The target was an ArsI/CadI family heavy metal resistance metalloenzyme from Alphaproteobacteria: MKKMHIHINVDDLDASIKYYTALFGAEPTRRESDYAKWLLDDPAANVAISNHRRKAGVDHVGISLNSREELDVVANRLQGAEAPLTPQEDATCCYAKSNKYWSHDPQGAVWELFHTFGDSDTYGESGENPEHAASSNNACCSPAS

The starting design was a 72-residue minibinder: MTFVERLLDLFENERAAAFRALYAIAQELKNKKVIEQIGLVMMAEFQRRRGGGDLSAVRKHLERLDELIAQQ

Backbone model:
Amino acid sequence: MKKMHIHINVDDLDASIKYYTALFGAEPTRRESDYAKWLLDDPAANVAISNHRRKAGVDHVGISLNSREELDVVANRLQGAEAPLTPQEDATCCYAKSNKYWSHDPQGAVWELFHTFGDSDTYGESGENPEHAASSNNACCSPAS
Amino acid sequence: MTFVERLLDLFENERAAAFRALYAIAQELKNKKVIEQIGLVMMAEFQRRRGGGDLSAVRKHLERLDELIAQQ
């Protein structure tokens, strides 16, 4: 039931869905115009892809937990190790509602620890981190490359 | 160079070194507010890497971190 999570930014969603459908031998569990997700049992994995003009490649990894209690157990272990940890409550991201923590390893690898408790009709942006939701703003003058 | 300027330079030129430095500070100080602020710096850099933010957000969080470190 717990699943390893990988989120990949893609440039071409349809081509990527074709690739991952072949790789996993299964159609996406969820498919949207900008997003697709495979919830797999073997391997136990939650693989998501999105096309939002972000740098292509692995965006972050994570662990999908089965309950808030399981999520807090992992978060408490990281806190006890003095690891950086950023909570997000009632976040909406990736067409889902979740409680989550973000952490980084000593090399900057991004880990999302989350428990999903509902669906959303929209992709959502509040699920990134509490600071981002409050201060994110579309850096209005950042150039697209 | 100030602490903030040095870390910004590392984020531009040697990102892994910036993360190592911040992680070492978290492990050495073991201070909850410092560790939380380091998390905000790292998240701002994650957003910048994704193209959704800029170095000014990273700078703001580093300036707050510098203040918190000075209180230790």
């Amino acid at each position: 039931m717990k699943k390893m999570h990988i989120h990949i930014n893609v440039d071409d969603l349809d081509a990527s869905i074709k690739y991952y459908t072949a790789l996993f031998g299964a159609e996406p569990t969820r498919r949207e115009s900008d997003y697709a997700k495979w919830l797999l049992d073997d391997p136990a994995a939650n693989v998501a892809i999105s096309n939002h003009r972000r740098k292509a490649g692995v965006d972050h990894v994570g662990i999908s937990l089965n309950s808030r209690e399981e999520l807090d157990v992992v978060a408490n272990r990281l806190q006890g190790a003095e690891a950086p940890l950023t909570p997000q409550e009632d976040a909406t991201c990736c067409y889902a509602k979740s409680n989550k923590y973000w952490s980084h390893d000593p090399q900057g690898a991004v880990w999302e620890l989350f428990h999903t408790f509902g669906d959303s009709d929209t992709y959502g942006e509040s699920g990134e981190n509490p600071e981002h939701a409050a201060s994110s703003n579309n850096a209005c003058c950042s150039p697209a490359s | 160079m100030t602490f903030v300027e040095r870390l910004l330079d590392l984020f531009e030129n040697e990102r892994a070194a910036a993360f190592r430095a911040l992680y070492a500070i978290a492990q050495e100080l073991k201070n909850k507010k410092v560790i939380e602020q380091i998390g905000l710096v790292m998240m701002a850099e994650f957003q910048r890497r994704r193209g959704g933010g800029d170095l000014s957000a990273v700078r703001k969080h580093l300036e707050r971190l510098d203040e918190l470190i000075a209180q230790q």

The site spanned strand residues of the target, including Asp59, Trp102, His104 and Val110, and the loops around Pro84 and Pro106. The binder met it mainly with helices 2 and 3. All structures and changes in binding described here were computed, and none was checked by experiment. Each round tested one mutation against the parent sequence, meaning the best design up to that point.

## Round 1: H61Y

Predicted affinity was much lower with H61Y. In binder helix 4, His61 had rested against the target's Glu131 and formed a hydrogen bond to it. The larger tyrosine may have been unable to reproduce that geometry, but the variant could not be placed reliably on the target.

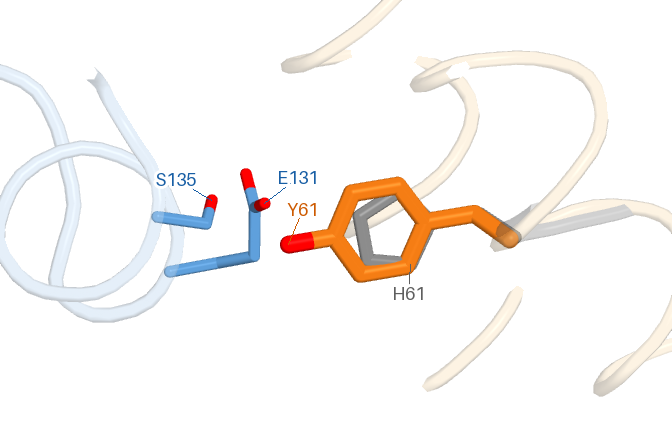
H61Y overlaid on the parent's pose near target Glu131 and Ser135, with the old side chain gray, the new one orange and target residues blue. Dashes in these pictures mark polar contacts in a single prediction; the text follows the consensus of the predictions, so the two can differ.

## Round 2: I38L

The calculation strongly disfavored I38L. Ile38, in binder helix 3, had packed against target Pro84, and the leucine variant had no dependable binding mode. These side chains match in size and are both hydrophobic, so the position of the branch probably mattered.

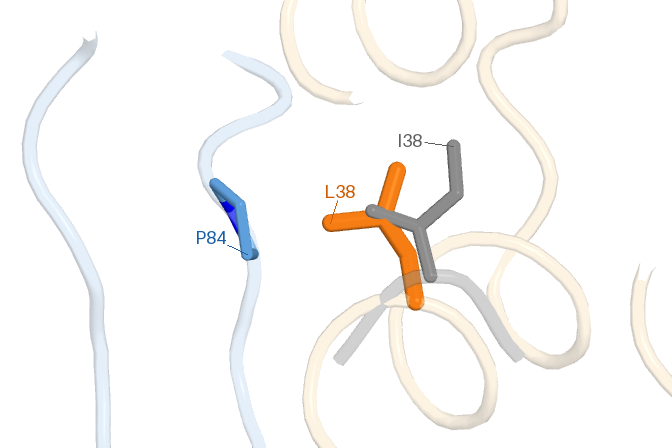
I38L beside target Pro84.

## Round 3: F46M

F46M was computed to be highly unfavorable. From helix 3, the binder's Phe46 had lain against target Asp59, Trp102 and Val110. The methionine complex was too uncertain to interpret, but a flexible chain would plausibly cover this patch less well than a broad, rigid ring.

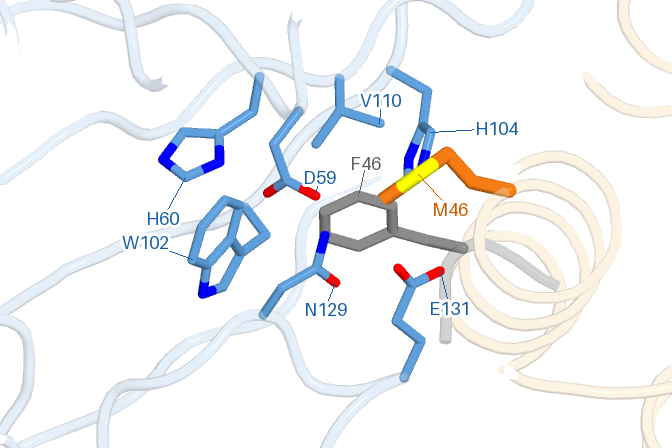
F46M with target residues including Asp59, Trp102 and Val110.

## Round 4: F46I

With F46I, predicted affinity decreased sharply. No trustworthy arrangement emerged to replace the ring's contacts with target Asp59, Trp102 and Val110. Together with the methionine result, this suggested that hydrophobicity alone was insufficient at binder position 46.

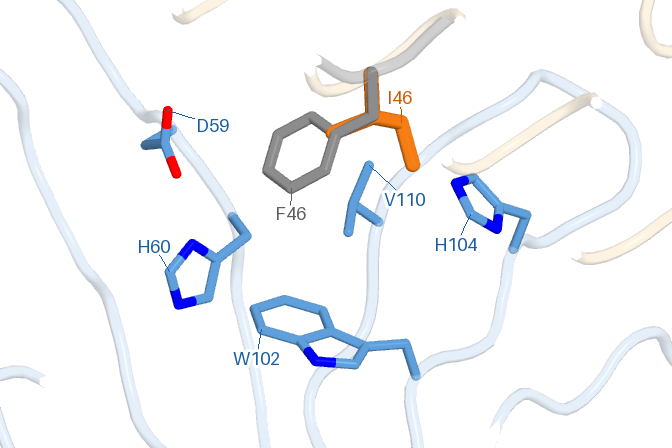
F46I superimposed on the parent's pose, by target Asp59, His60, Trp102, His104 and Val110.

## Round 5: R50Y

The predicted effect of R50Y was negative. Arg50, in binder helix 3, had formed salt bridges with target Asp59 and Glu128, despite lying against the target's similarly charged Arg54. The variant's placement was uncertain. A neutral tyrosine would relieve that repulsion but give up the salt bridges, which were presumably worth more.

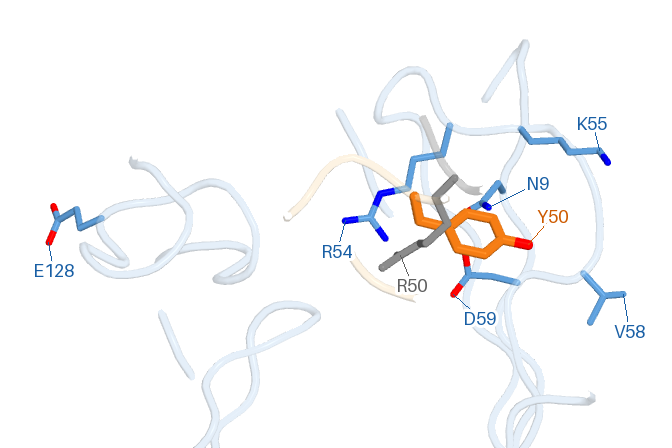
R50Y among target residues including Arg54, Asp59 and Glu128.

## Round 6: M42F

Predicted affinity was much higher with M42F. Met42, in binder helix 3, had contacted target Pro84 and His104, and phenylalanine kept the same partners. The binder's Ile35 also gained contact with Pro84. Aromatic faces pack well against proline and histidine rings, so a better fit was a likely explanation. This variant became the parent sequence.

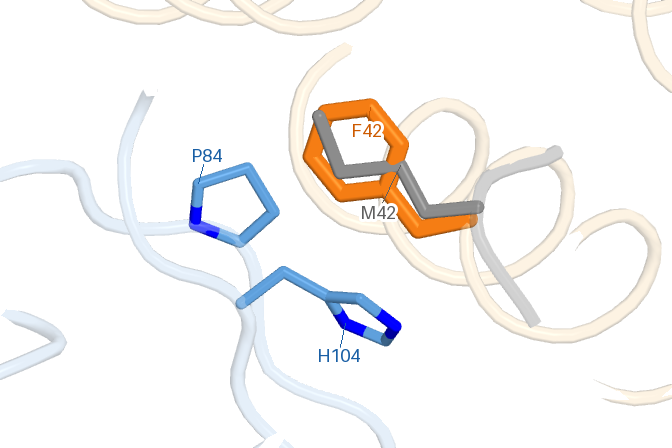
M42F next to target Pro84 and His104.

## Round 7: F46I

F46I, now combined with Phe42, was strongly disfavored by the calculation. In this parent, the binder's Phe46 had touched target His60 as well as Asp59, Trp102 and Val110. Isoleucine again left the complex poorly defined, suggesting that a ring at position 42 could not make up for losing the one at 46.

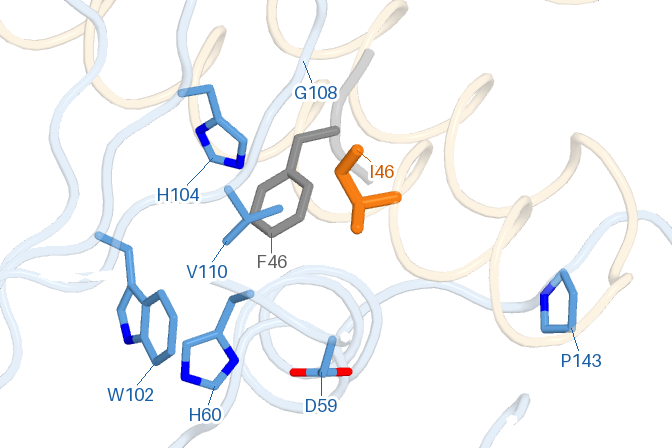
F46I with surrounding target residues, including Asp59, His60, Trp102 and Val110.

## Round 8: A16E

A16E had a large negative predicted effect. Ala16, in binder helix 2, had only grazed target Pro106 and Gln107, and the glutamate variant gave no reliable complex. There may have been too little room beside that loop for a longer side chain whose charge needs to stay hydrated.

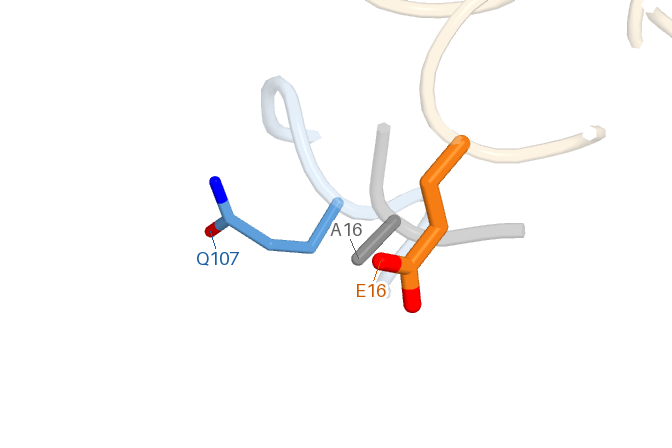
A16E near target Gln107.

## Round 9: I35G

Predicted affinity decreased greatly with I35G. Ile35, in binder helix 3, had packed against target Glu82 and Pro84, whereas glycine only brushed Pro84 and Leu85. The binder also lost the salt bridge from Lys30 to target Glu82 and the backbone hydrogen bond from Arg20 to target Pro106. Removing the side chain, and perhaps loosening the helix, appeared to unsettle the wider interface.

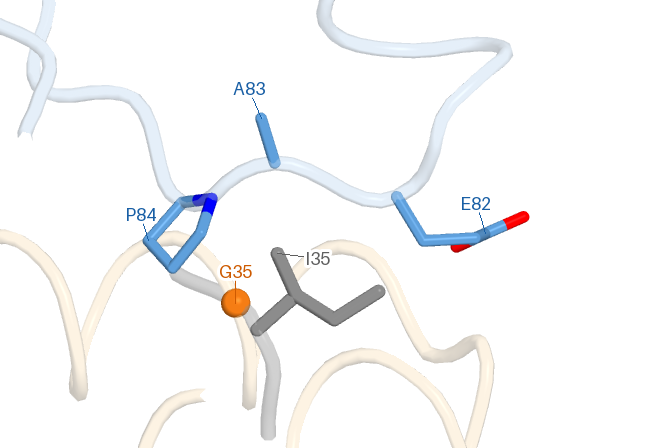
I35G alongside target Glu82, Ala83 and Pro84.

## Round 10: I35F

I35F was computed to be very unfavorable. The isoleucine had fitted against target Glu82 and Pro84, but phenylalanine's contacts could not be assigned with confidence. Since both glycine and a bulky ring fared poorly, binder position 35 seemed to need a hydrophobic side chain of intermediate size.

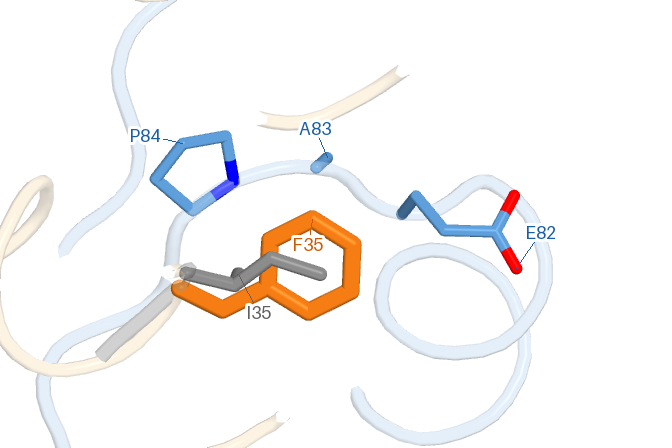
I35F laid over the parent's pose, with target Glu82, Ala83 and Pro84.

## Round 11: F19Q

For F19Q, predicted affinity was far lower. Phe19, in binder helix 2, had covered target His104, Gln107 and Gly108, and the variant found no convincing position on the target. A flat ring can lie close to the backbone around a glycine, a fit that flexible, polar glutamine probably could not match.

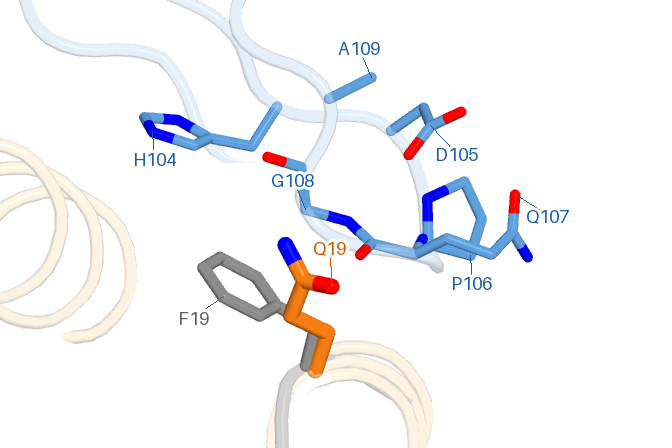
F19Q overlaid on the parent's pose, beside the target segment from His104 to Ala109.

## Round 12: R49N

The calculation favored R49N. Arg49, in binder helix 3, had donated a hydrogen bond to the backbone of target Asp59, while asparagine made only glancing contact with target Lys55. The binder's Ile35 also lost its packing against target Pro84. These contacts did not explain the gain, although less positive charge near the target's Arg54 and Lys55 may have helped. R49N joined M42F in the parent sequence.

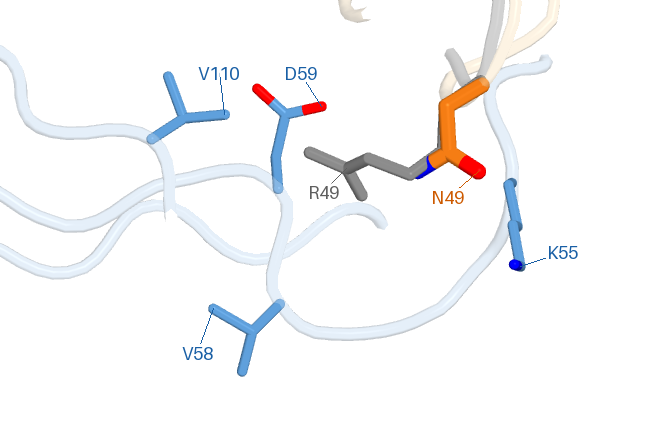
R49N with target Lys55, Val58, Asp59 and Val110.

## Round 13: M43S

The predicted effect of M43S was strongly negative. Met43, in binder helix 3, had lain against target Thr86, Trp102 and Pro143. Serine instead formed a hydrogen bond to Thr86 and touched target Pro130. Elsewhere, binder Ile35 and Gln47 gained packing against target Pro84 and Asn129, respectively, and binder Arg50 gained a hydrogen bond to the backbone of target Glu128. These additions apparently could not repay the loss of methionine's nonpolar packing.

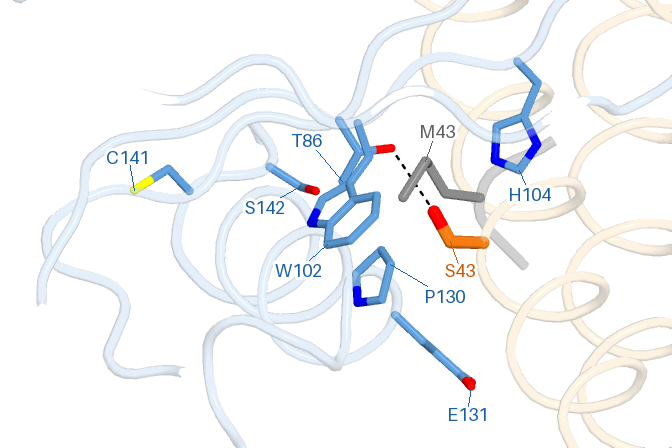
M43S amid target residues including Thr86, Trp102 and Pro130.

## Round 14: L40Y

L40Y brought a large decrease in predicted affinity. Leu40, in binder helix 3, had scarcely reached target Thr86, and tyrosine packed against it more fully. That added contact left the result unexplained, though tyrosine's weaker preference for helices may have contributed.

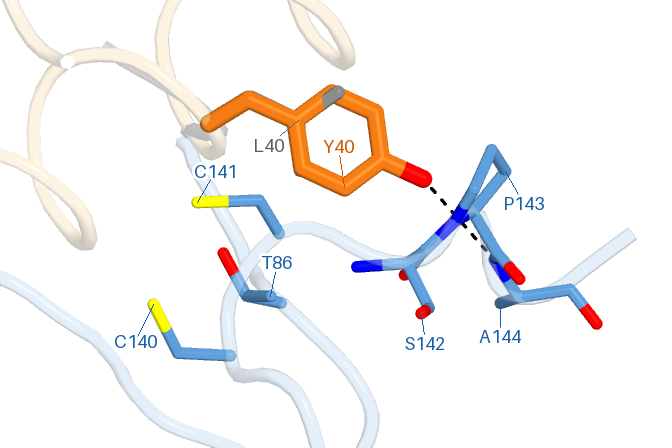
L40Y near target Thr86 and the stretch from Cys140 to Ala144.

## Round 15: K30R

Predicted affinity was essentially unchanged by K30R. At this binder loop position, both lysine and arginine lay against target Glu82 and formed a salt bridge with it, so either positive side chain seemed adequate. The binder's Met43 lost contact with target Pro143, without an evident net cost. The parent sequence kept Lys30.

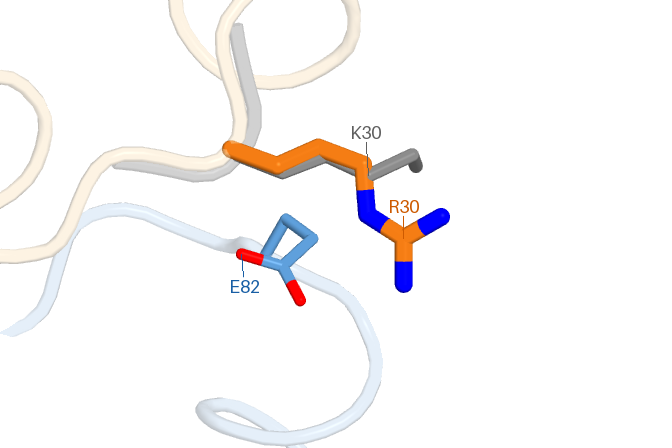
K30R beside target Glu82.

## Round 16: M43I

M43I was heavily disfavored by the calculation. The binder's Met43 had reached target Thr86, Trp102 and Pro143, whereas the isoleucine variant had no well-defined binding mode. Serine and isoleucine differ in polarity, but both are shorter than methionine, which pointed to a need for reach and flexibility.

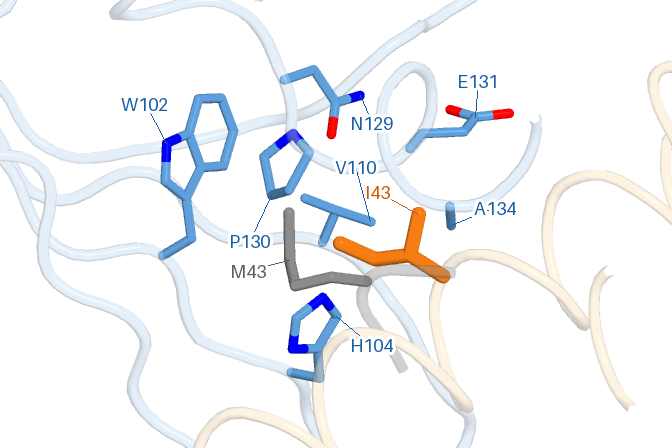
M43I with target residues including Trp102, His104 and Val110.

## Round 17: G52L

With G52L, predicted affinity was lower. Gly52, in a binder loop, had lightly touched target Glu128, while leucine leaned on target Arg54. The new contact did not account for the decrease. Possibly the loop relied on backbone angles that glycine adopts more easily.

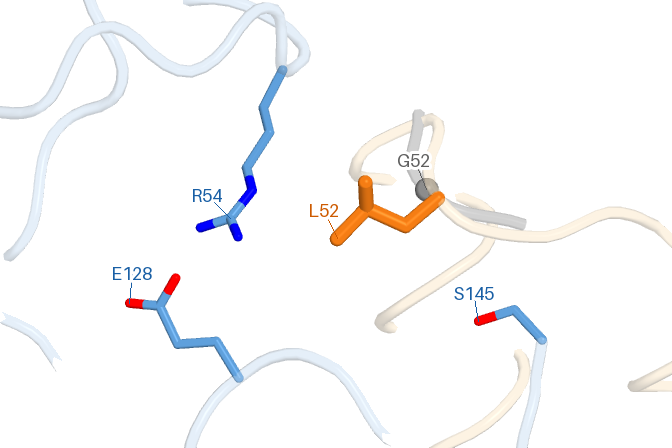
G52L near target Arg54, Glu128 and Ser145.

## The resulting design and the target's preferences

The best design carried M42F and R49N, and its sequence was: MTFVERLLDLFENERAAAFRALYAIAQELKNKKVIEQIGLVFMAEFQRNRGGGDLSAVRKHLERLDELIAQQ

Its predicted affinity was much higher than that of the starting design, and its interface was modelled with confidence.

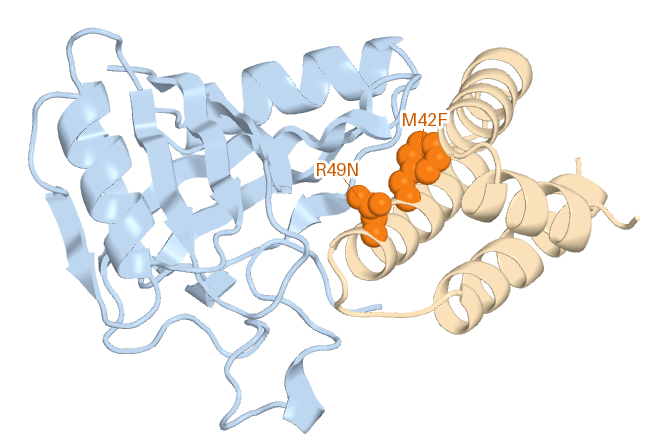
The whole final complex, with the target pale blue, the binder pale orange and the side chains changed by M42F and R49N as orange spheres.

The predictions favored an interface built around three aromatic binder residues. Phe19 lay against target His104, Gln107 and Gly108, Phe42 against Pro84 and His104, and Phe46 against Asp59, His60, Trp102 and Val110. Around them, shape appeared to matter closely. Isoleucine was preferred at binder positions 35 and 38, beside target Glu82 and Pro84, and a long, flexible methionine at 43, beside target Thr86 and Trp102. The binder's Tyr23 packed against the target loops and its Gln27 formed hydrogen bonds to the target backbone, but neither was varied.

Among the binder's polar positions, the calculations accepted lysine or arginine at 30, opposite target Glu82, and favored arginine over tyrosine at 50, opposite target Asp59. At 49, they preferred neutral asparagine to arginine. They argued against replacing the rings at 19 and 46, shortening Met43, putting glutamate at 16 or leucine at 52, and introducing tyrosine at 40 or 61. For predicted affinity, a side chain's fit to its patch appeared to matter more than simply adding contacts.